The starting design was an 85-residue minibinder that lay against a HEPN domain protein from the Microgenomates group, using its first and third helices.

Target sequence: MSQKEAVKYWIASAQEDWEVAQSLLKSAKYNHALFFLQLALEKLIKAIHVIRKDESPLYVHNLVLLAQKAGIEFSEKELADLKEISSFNVSARYDSYKRDFYKKATRGFAIEWMKCGENLKIKLTNLLKKHGH

Starting binder sequence: EDDLIDAFFDYFAEALDELEGLFALRREARKNGRSNDEGIEGELEAAFNSNLSRARKLMKKMDPDDARFFREIFELKLSRAAALQ

Structure prediction before any mutation:
């Protein structure tokens, strides 16, 4: 798979995850909606990494580290938001983290973070457009 | 029903994570002209297939409307993954 084909595929997958997140939010599946929000942003950052460096991104869910490796500039507030959103990809294998997140992921919390995530998605999408995507 | 959906989602989310790991491993190996550590690739494939199988079994137990909703998401994500192989 070429660099260009891999990038197009990651962008499409990110858009699917975003749409899944929106559907889950509407269905009141708040913790799951936030999980797919994290995945959508992660894949956009990874797409930019592949565009700029033509190498596989790190296999991690830490959006701050991924943004750093991709050379993406974010404000201090945006980095703090990315750090929080990174936490939404909490493994189900650690039940205490899952239980706490389930309680935390109320309707209001999910709506707030989906709006925050949309702003970050717009920034990442604009960067992709500058690279011809 | 909520417990069933949560269990489905745990397995489904793990399968998606393993699929991305496989994509990254396979792309890096092709760029370097060398085989991956086949042990790591094999472990990811086994985990992916196991989690996928468990998610499908749970989906069969869901109420029909929920099963349809999650099947559409499930097939969408997996059809794109199959195109990567």
């Amino acid at each position: 798979m070429s660099q260009k084909e891999a990038v197009k595929y990651w962008i499409a997958s990110a858009q699917e995850d975003w749409e899944v997140a929106q559907s889950l939010l509407k269905s009141a599946k708040y913790n799951h909606a936030l999980f797919f929000l994290q995945l959508a942003l992660e894949k956009l950052i990874k797409a930019i990494h592949v565009i700029r460096k033509d190498e596989s991104p790190l296999y991690v869910h830490n959006l701050v580290l991924l943004a750093q490796k991709a050379g993406i500039e974010f404000s201090e507030k945006e980095l703090a938001d990315l750090k929080e959103i990174s936490s939404f990809n909490v493994s189900a294998r650690y039940d205490s983290y899952k239980r706490d997140f389930y309680k935390k992921a109320t309707r209001g919390f999910a709506i707030e973070w989906m709006k925050c995530g949309e702003n970050l998605k717009i920034k990442l999408t604009n960067l992709l457009k500058k690279h011809g995507h | 029903e909520d417990d069933l959906i949560d269990a489905f989602f745990d397995y489904f989310a793990e399968a998606l994570d393993e699929l991305e790991g496989l994509f990254a491993l396979r792309r890096e190996a092709r760029k370097n002209g060398r085989s991956n550590d086949e042990g790591i690739e094999g472990e990811l494939e086994a985990a992916f297939n196991s989690n996928l199988s468990r998610a499908r079994k749970l989906m069969k137990k869901m109420d029909p409307d929920d099963a349809r909703f999650f099947r559409e998401i499930f097939e969408l994500k997996l059809s794109r993954a199959a195109a990567l192989q």

All structures and binding effects described here were computed, and none was measured. In binder helix 1, F9 sat among target L24, H32, F35 and F36, while D6 hydrogen-bonded to target H32 and E20 paired with target K46. Farther along, this helix reached the target loop around D54 and S56. In binder helix 3, F69, F70 and I73 covered the target surface around V20 and L24, and K77 and R80 formed salt bridges with target E16. This design served as the current lead when editing began.

The first candidate carried E14V/F70I/A83N and retained about the predicted affinity of the current lead. Binder position 14 only grazed target R93 with either side chain, and position 83 had no steady partner. I70 gave up the contacts of F70 with target L24 and K29, which suggested that they were dispensable in this combination. The edits were not kept.

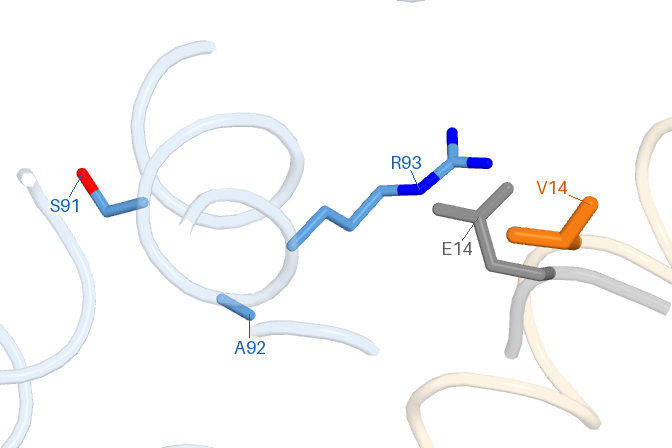
E14V is shown near target S91, A92 and R93, with the old side chain gray, the new one orange and target residues blue. In every panel, a dashed line is a polar contact in that particular model; the text goes by what most predictions agree on, which may be fewer bonds.

Introduced into the current lead, F9E/F23I/F69L produced a loss in predicted binding. Binder E9 hydrogen-bonded to target H32 and paired with K98, but no longer reached L24 or F36. I23 lost target A6 and W10, and L69 lost target S23. A charge in a largely nonpolar patch was a plausible cause, although the two other lost rings could have contributed. The candidate was dropped.

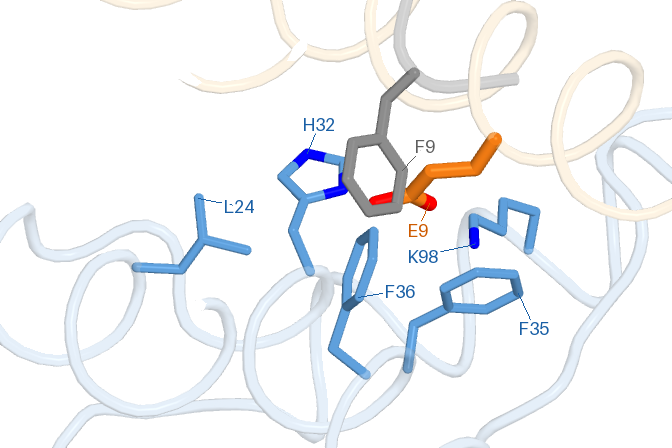
F9E is shown with target L24, H32, F35, F36 and K98.

Once F12M was introduced, the binder was predicted to be neither tighter nor weaker. M12 did not hold the contact that F12 had made with target F36, but binder F74 now met that ring, perhaps compensating. The current lead stood.

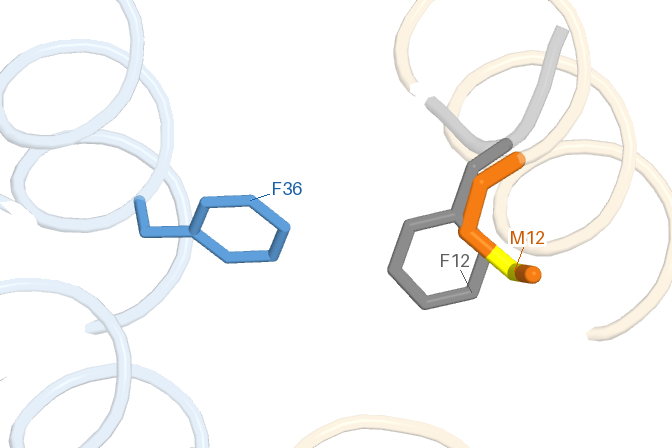
F12M is shown beside target F36.

As a result of A24Y/R80W/A81F, computed affinity held. Binder Y24 spread across target W10 and the loop from S56 to Y59, adding hydrogen bonds to K46 and the loop backbone. W80 stayed against target Y9, A12 and E16 but traded the salt bridge for a hydrogen bond, and F81 found no lasting partner. The added contacts brought no net benefit, and the edits were set aside.

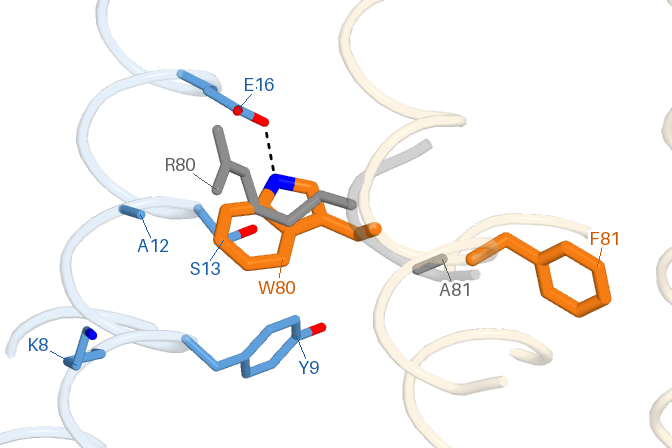
R80W and A81F are shown with target K8, Y9, A12, S13 and E16.

With E28L/L84Y, predicted affinity stayed at about the level of the current lead. Binder L28 lost the hydrogen bonds that E28 had made to target S56. Y84 lay against target M1 and Y9, as leucine had, and added a hydrogen bond to the Y9 backbone. The effects may have canceled or may both have been small, and neither edit was carried forward.

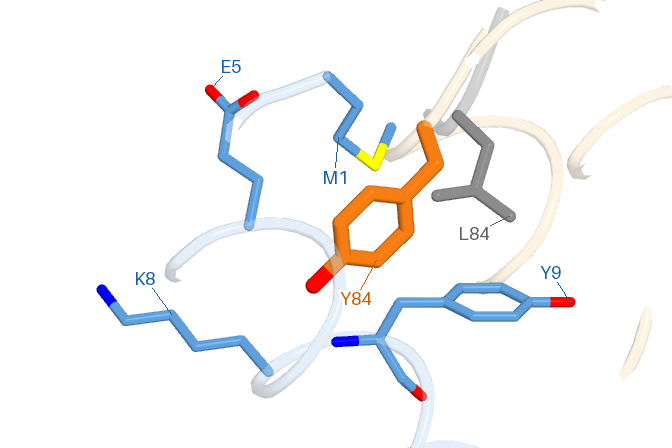
L84Y is shown with target M1, E5, K8 and Y9.

On its own, E20N lowered predicted binding. Binder E20 had formed a salt bridge with target K46 while lying close to the like charge of E42. N20 instead hydrogen-bonded to target Y9 and touched W10. The negative charge was apparently worth more than the repulsion it incurred, and the glutamate stayed.

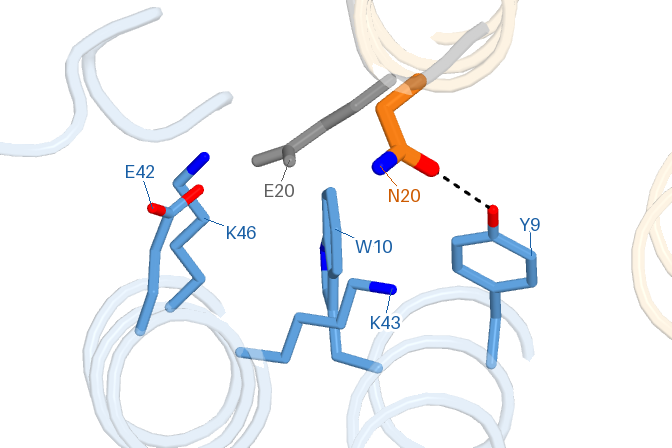
E20N is shown with target Y9, W10, E42, K43 and K46.

After F9L, the modelled binder was about as tight as the current lead. Binder L9 kept target F35 and F36, though it fell short of L24 and H32, and binder I5 now met H32. An aliphatic side chain evidently could stand in for the ring. With no gain, the lead was unchanged.

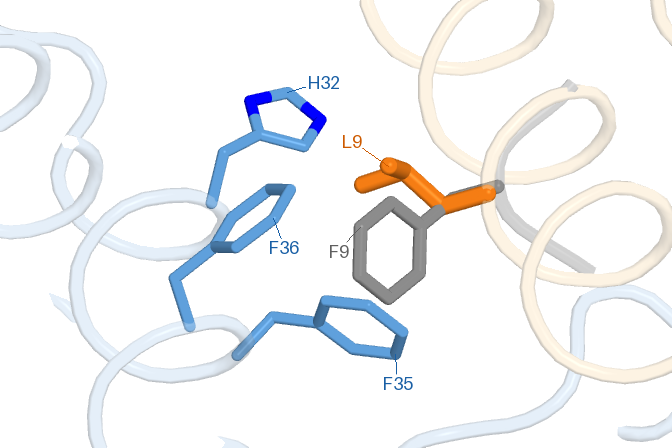
F9L is shown with target H32, F35 and F36, with the old binder superimposed on the new pose.

As a result of D6T, predicted affinity decreased. Binder T6 touched target Y102 but lost the hydrogen bond from D6 to target H32. A carboxylate probably suited this spot, between a histidine and the nearby target K98, better than a short neutral side chain did. The aspartate was retained.

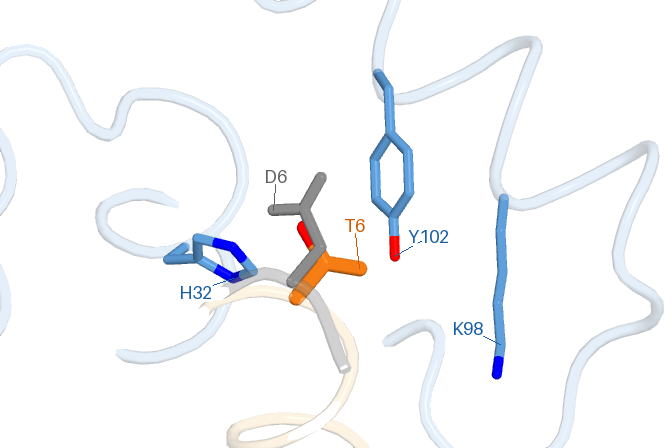
D6T is shown with target H32, K98 and Y102.

Under F9A, predicted affinity fell far below that of the current lead. The binder could no longer be placed reliably on the target, so no new contacts could be read. Since leucine had been tolerated, the likely explanation was that a methyl group supplied too little nonpolar surface to cover target F35 and F36. The edit was discarded.

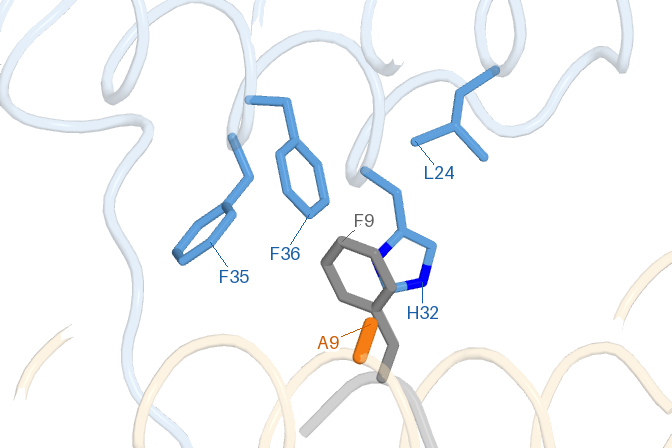
F9A is shown with target L24, H32, F35 and F36.

Introduced into the current lead, E20K produced a large loss in predicted binding. This complex also lacked a trustworthy arrangement. Reversing the binder's charge would have set a lysine near target K43 and K46, and the outcome fitted the smaller loss seen when the charge was merely removed. E20 again remained.

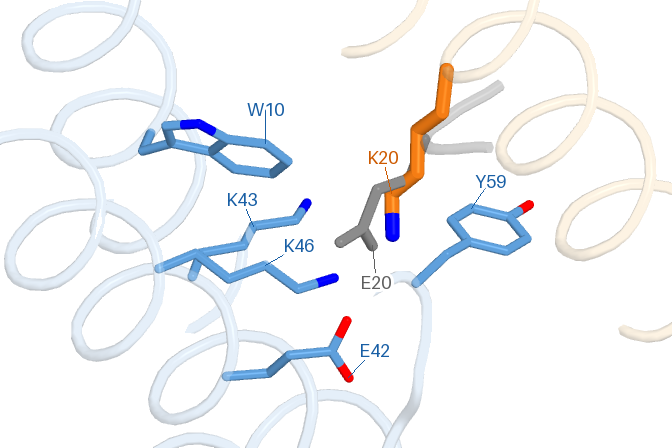
E20K is shown with target W10, E42, K43, K46 and Y59.

Once A13F/D17W/G21V was introduced, the binder was predicted to be far weaker. Binder A13 had rested against target F35, D17 had hydrogen-bonded to target Y59 and H61, and G21 had just brushed Y59. No dependable binding geometry emerged with all three enlarged. Crowding along this face of helix 1 was plausible, but no single edit could be blamed, and all were dropped.

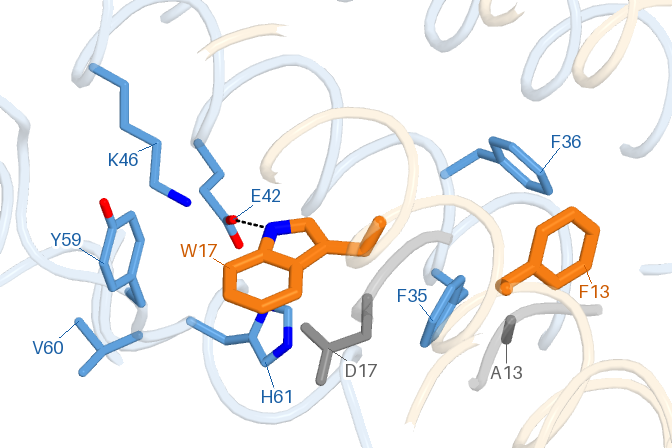
D17W and A13F are shown with target F35, F36, E42, K46, Y59, V60 and H61.

As a result of G21R/L76M, predicted affinity increased. Binder R21 lay against target Y59, which glycine had hardly reached, and M76 met target E16 much as leucine had. Binder D17 meanwhile lost its hydrogen bond to target H61 and its backbone-mediated bond with Y59. A long arginine can cover an aromatic ring while leaving its charge in water, which may have helped, though the edits were not tested apart. This candidate became the current lead.

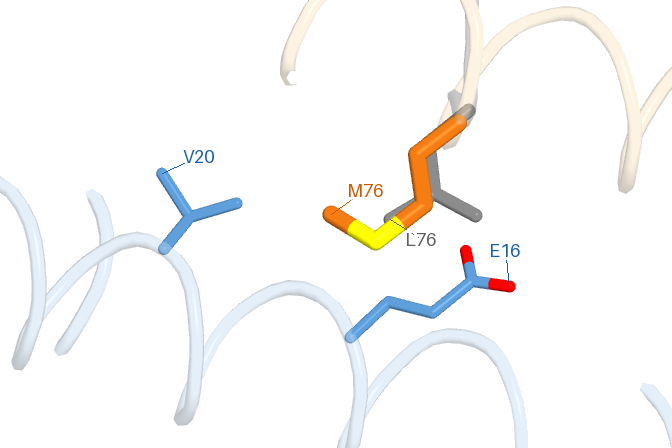
L76M is shown with target E16 and V20.

With D2N/E20N, computed affinity diminished relative to the current lead. Binder position 2 stayed at the fringe of target Y102, and N20 again hydrogen-bonded to target Y9 beside W10. The loss echoed that of E20N alone. In this lead, however, E20 had shown no salt bridge to target K46, so any benefit from its charge probably went beyond that one pairing. The candidate was not kept.

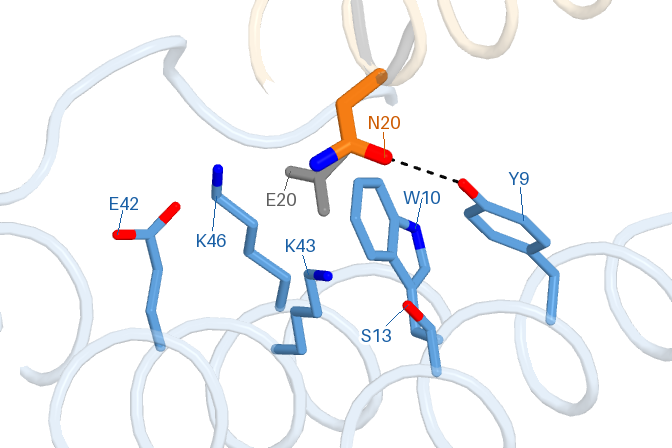
E20N is shown with target Y9, W10, S13, E42, K43 and K46.

Introduced into the current lead, D2N/F9L/F12M produced a gain in predicted binding. Binder N2 settled against target Y102 with a backbone-mediated hydrogen bond, L9 met target H32, F35 and F36, and M12 made fuller contact with F36 than F12 had in this lead. Elsewhere, binder D66 paired with target K29, while binder D17 lost contacts with target Y59 and R93. F9L and F12M had each been neutral in the starting design, so the gain might have come from D2N, the combination or the altered background. All three were carried forward.

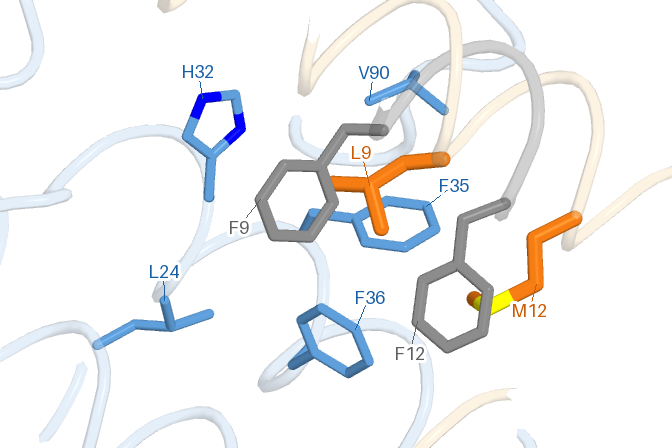
F9L and F12M are shown with target L24, H32, F35, F36 and V90.

Once A13N/A24F/F70Q was introduced, the modelled binder became much weaker. Binder N13 pressed against target F35, F24 reached target W10, V50 and the loop from E55 to P57, and Q70 lost the faint contacts of F70 with target L24 and F36. A polar amide against a phenyl ring may have been costly. Bulk at position 24 was a less convincing explanation by itself, because tyrosine had been tolerated there in another combination. The current lead stood.

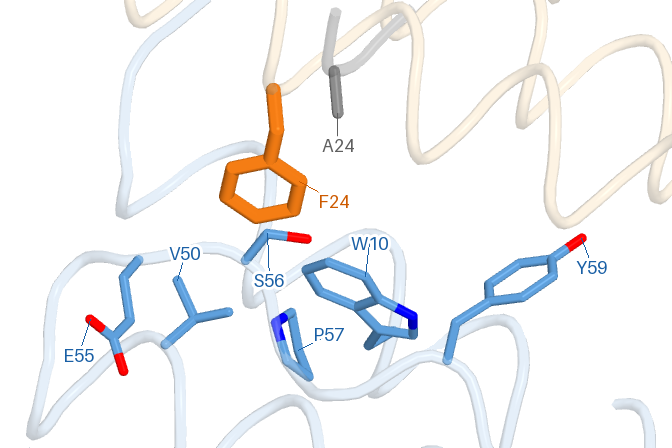
A24F is shown with target W10, V50, E55, S56, P57 and Y59.

As a result of A24G, predicted affinity rose. Like alanine, binder G24 only skimmed target S56 and Y59, so its own contacts did not explain the gain. Binder R27 and K31 acquired hydrogen bonds to the backbones of target M1 and D54, respectively, perhaps through a small adjustment of the helix. The edit joined the current lead.

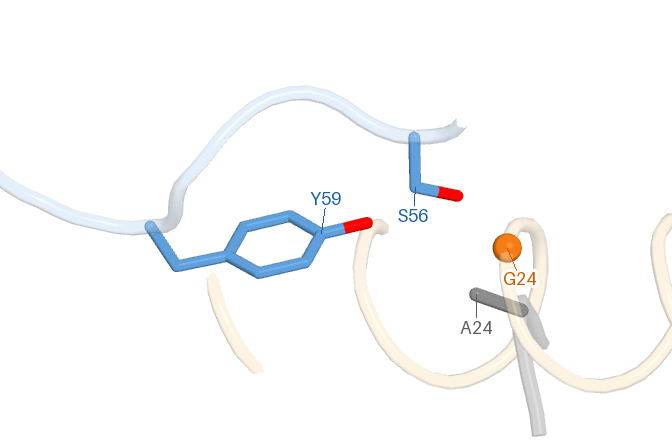
A24G is shown with target S56 and Y59.

With R30Q, predicted affinity remained about that of the current lead. Either side chain made only glancing contact with target M1, as expected of a position at the rim. Binder E28 gained a hydrogen bond to the backbone of target S56 without evident benefit, and the edit was left out.

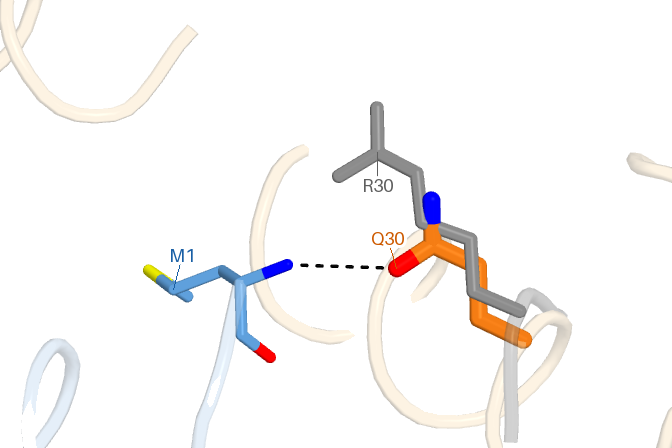
R30Q is shown near target M1.

Introduced into the current lead, L84A improved predicted binding. Binder A84 kept target M1 but no longer reached Y9, while binder F23 gained contacts with target Y9 and W10, and binder I5 with target K29. The shorter side chain may have let its neighbors settle differently, although tyrosine here had done no evident harm alongside E28L. The edit was kept.

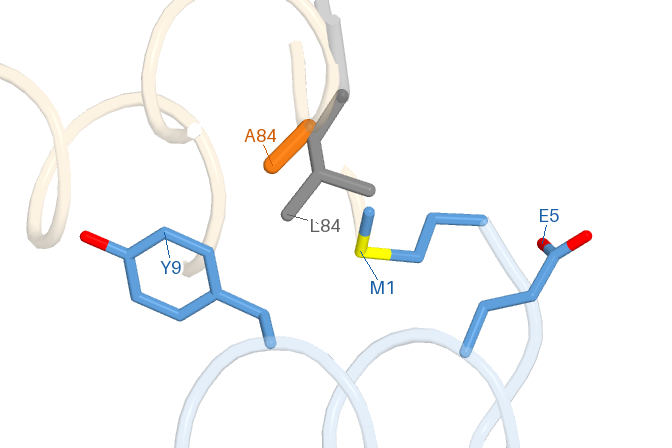
L84A is shown with target M1, E5 and Y9.

That candidate was the best overall. It differed from the start by D2N/F9L/F12M/G21R/A24G/L76M/L84A, had a confidently modelled interface and was predicted to bind far better.

Final binder sequence: ENDLIDAFLDYMAEALDELERLFGLRREARKNGRSNDEGIEGELEAAFNSNLSRARKLMKKMDPDDARFFREIFEMKLSRAAAAQ

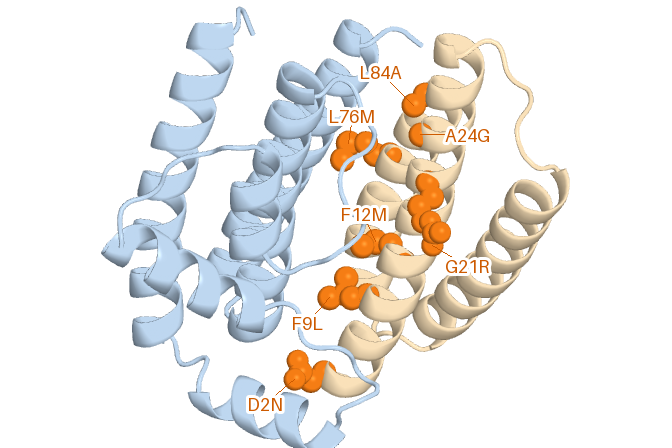
The final complex is shown with the target pale blue, the binder pale orange and the side chains that differ from the start as orange spheres.

The predictions favored a substantial nonpolar side chain at binder position 9, leucine or phenylalanine, against target H32, F35 and F36. They also favored two acids, binder D6 beside target H32 and K98, and binder E20 near target Y9, W10 and K46. Around these, the best design placed N2 at target Y102, M12 at F36 and R21 at Y59, each adopted only in combination. Binder F23, F69, I73 and M76 supplied further nonpolar contact, and binder K77 and R80 paired with target E16, although none of these was tested alone.

Small residues were preferred at binder positions 24 and 84, where large rings had added contacts without a net predicted gain. The changes to avoid were alanine at position 9, threonine at 6, and removal or reversal of the charge at 20. Less certainly, because they came in groups, the predictions also disfavored a charge at position 9 and larger side chains at 13 and 17.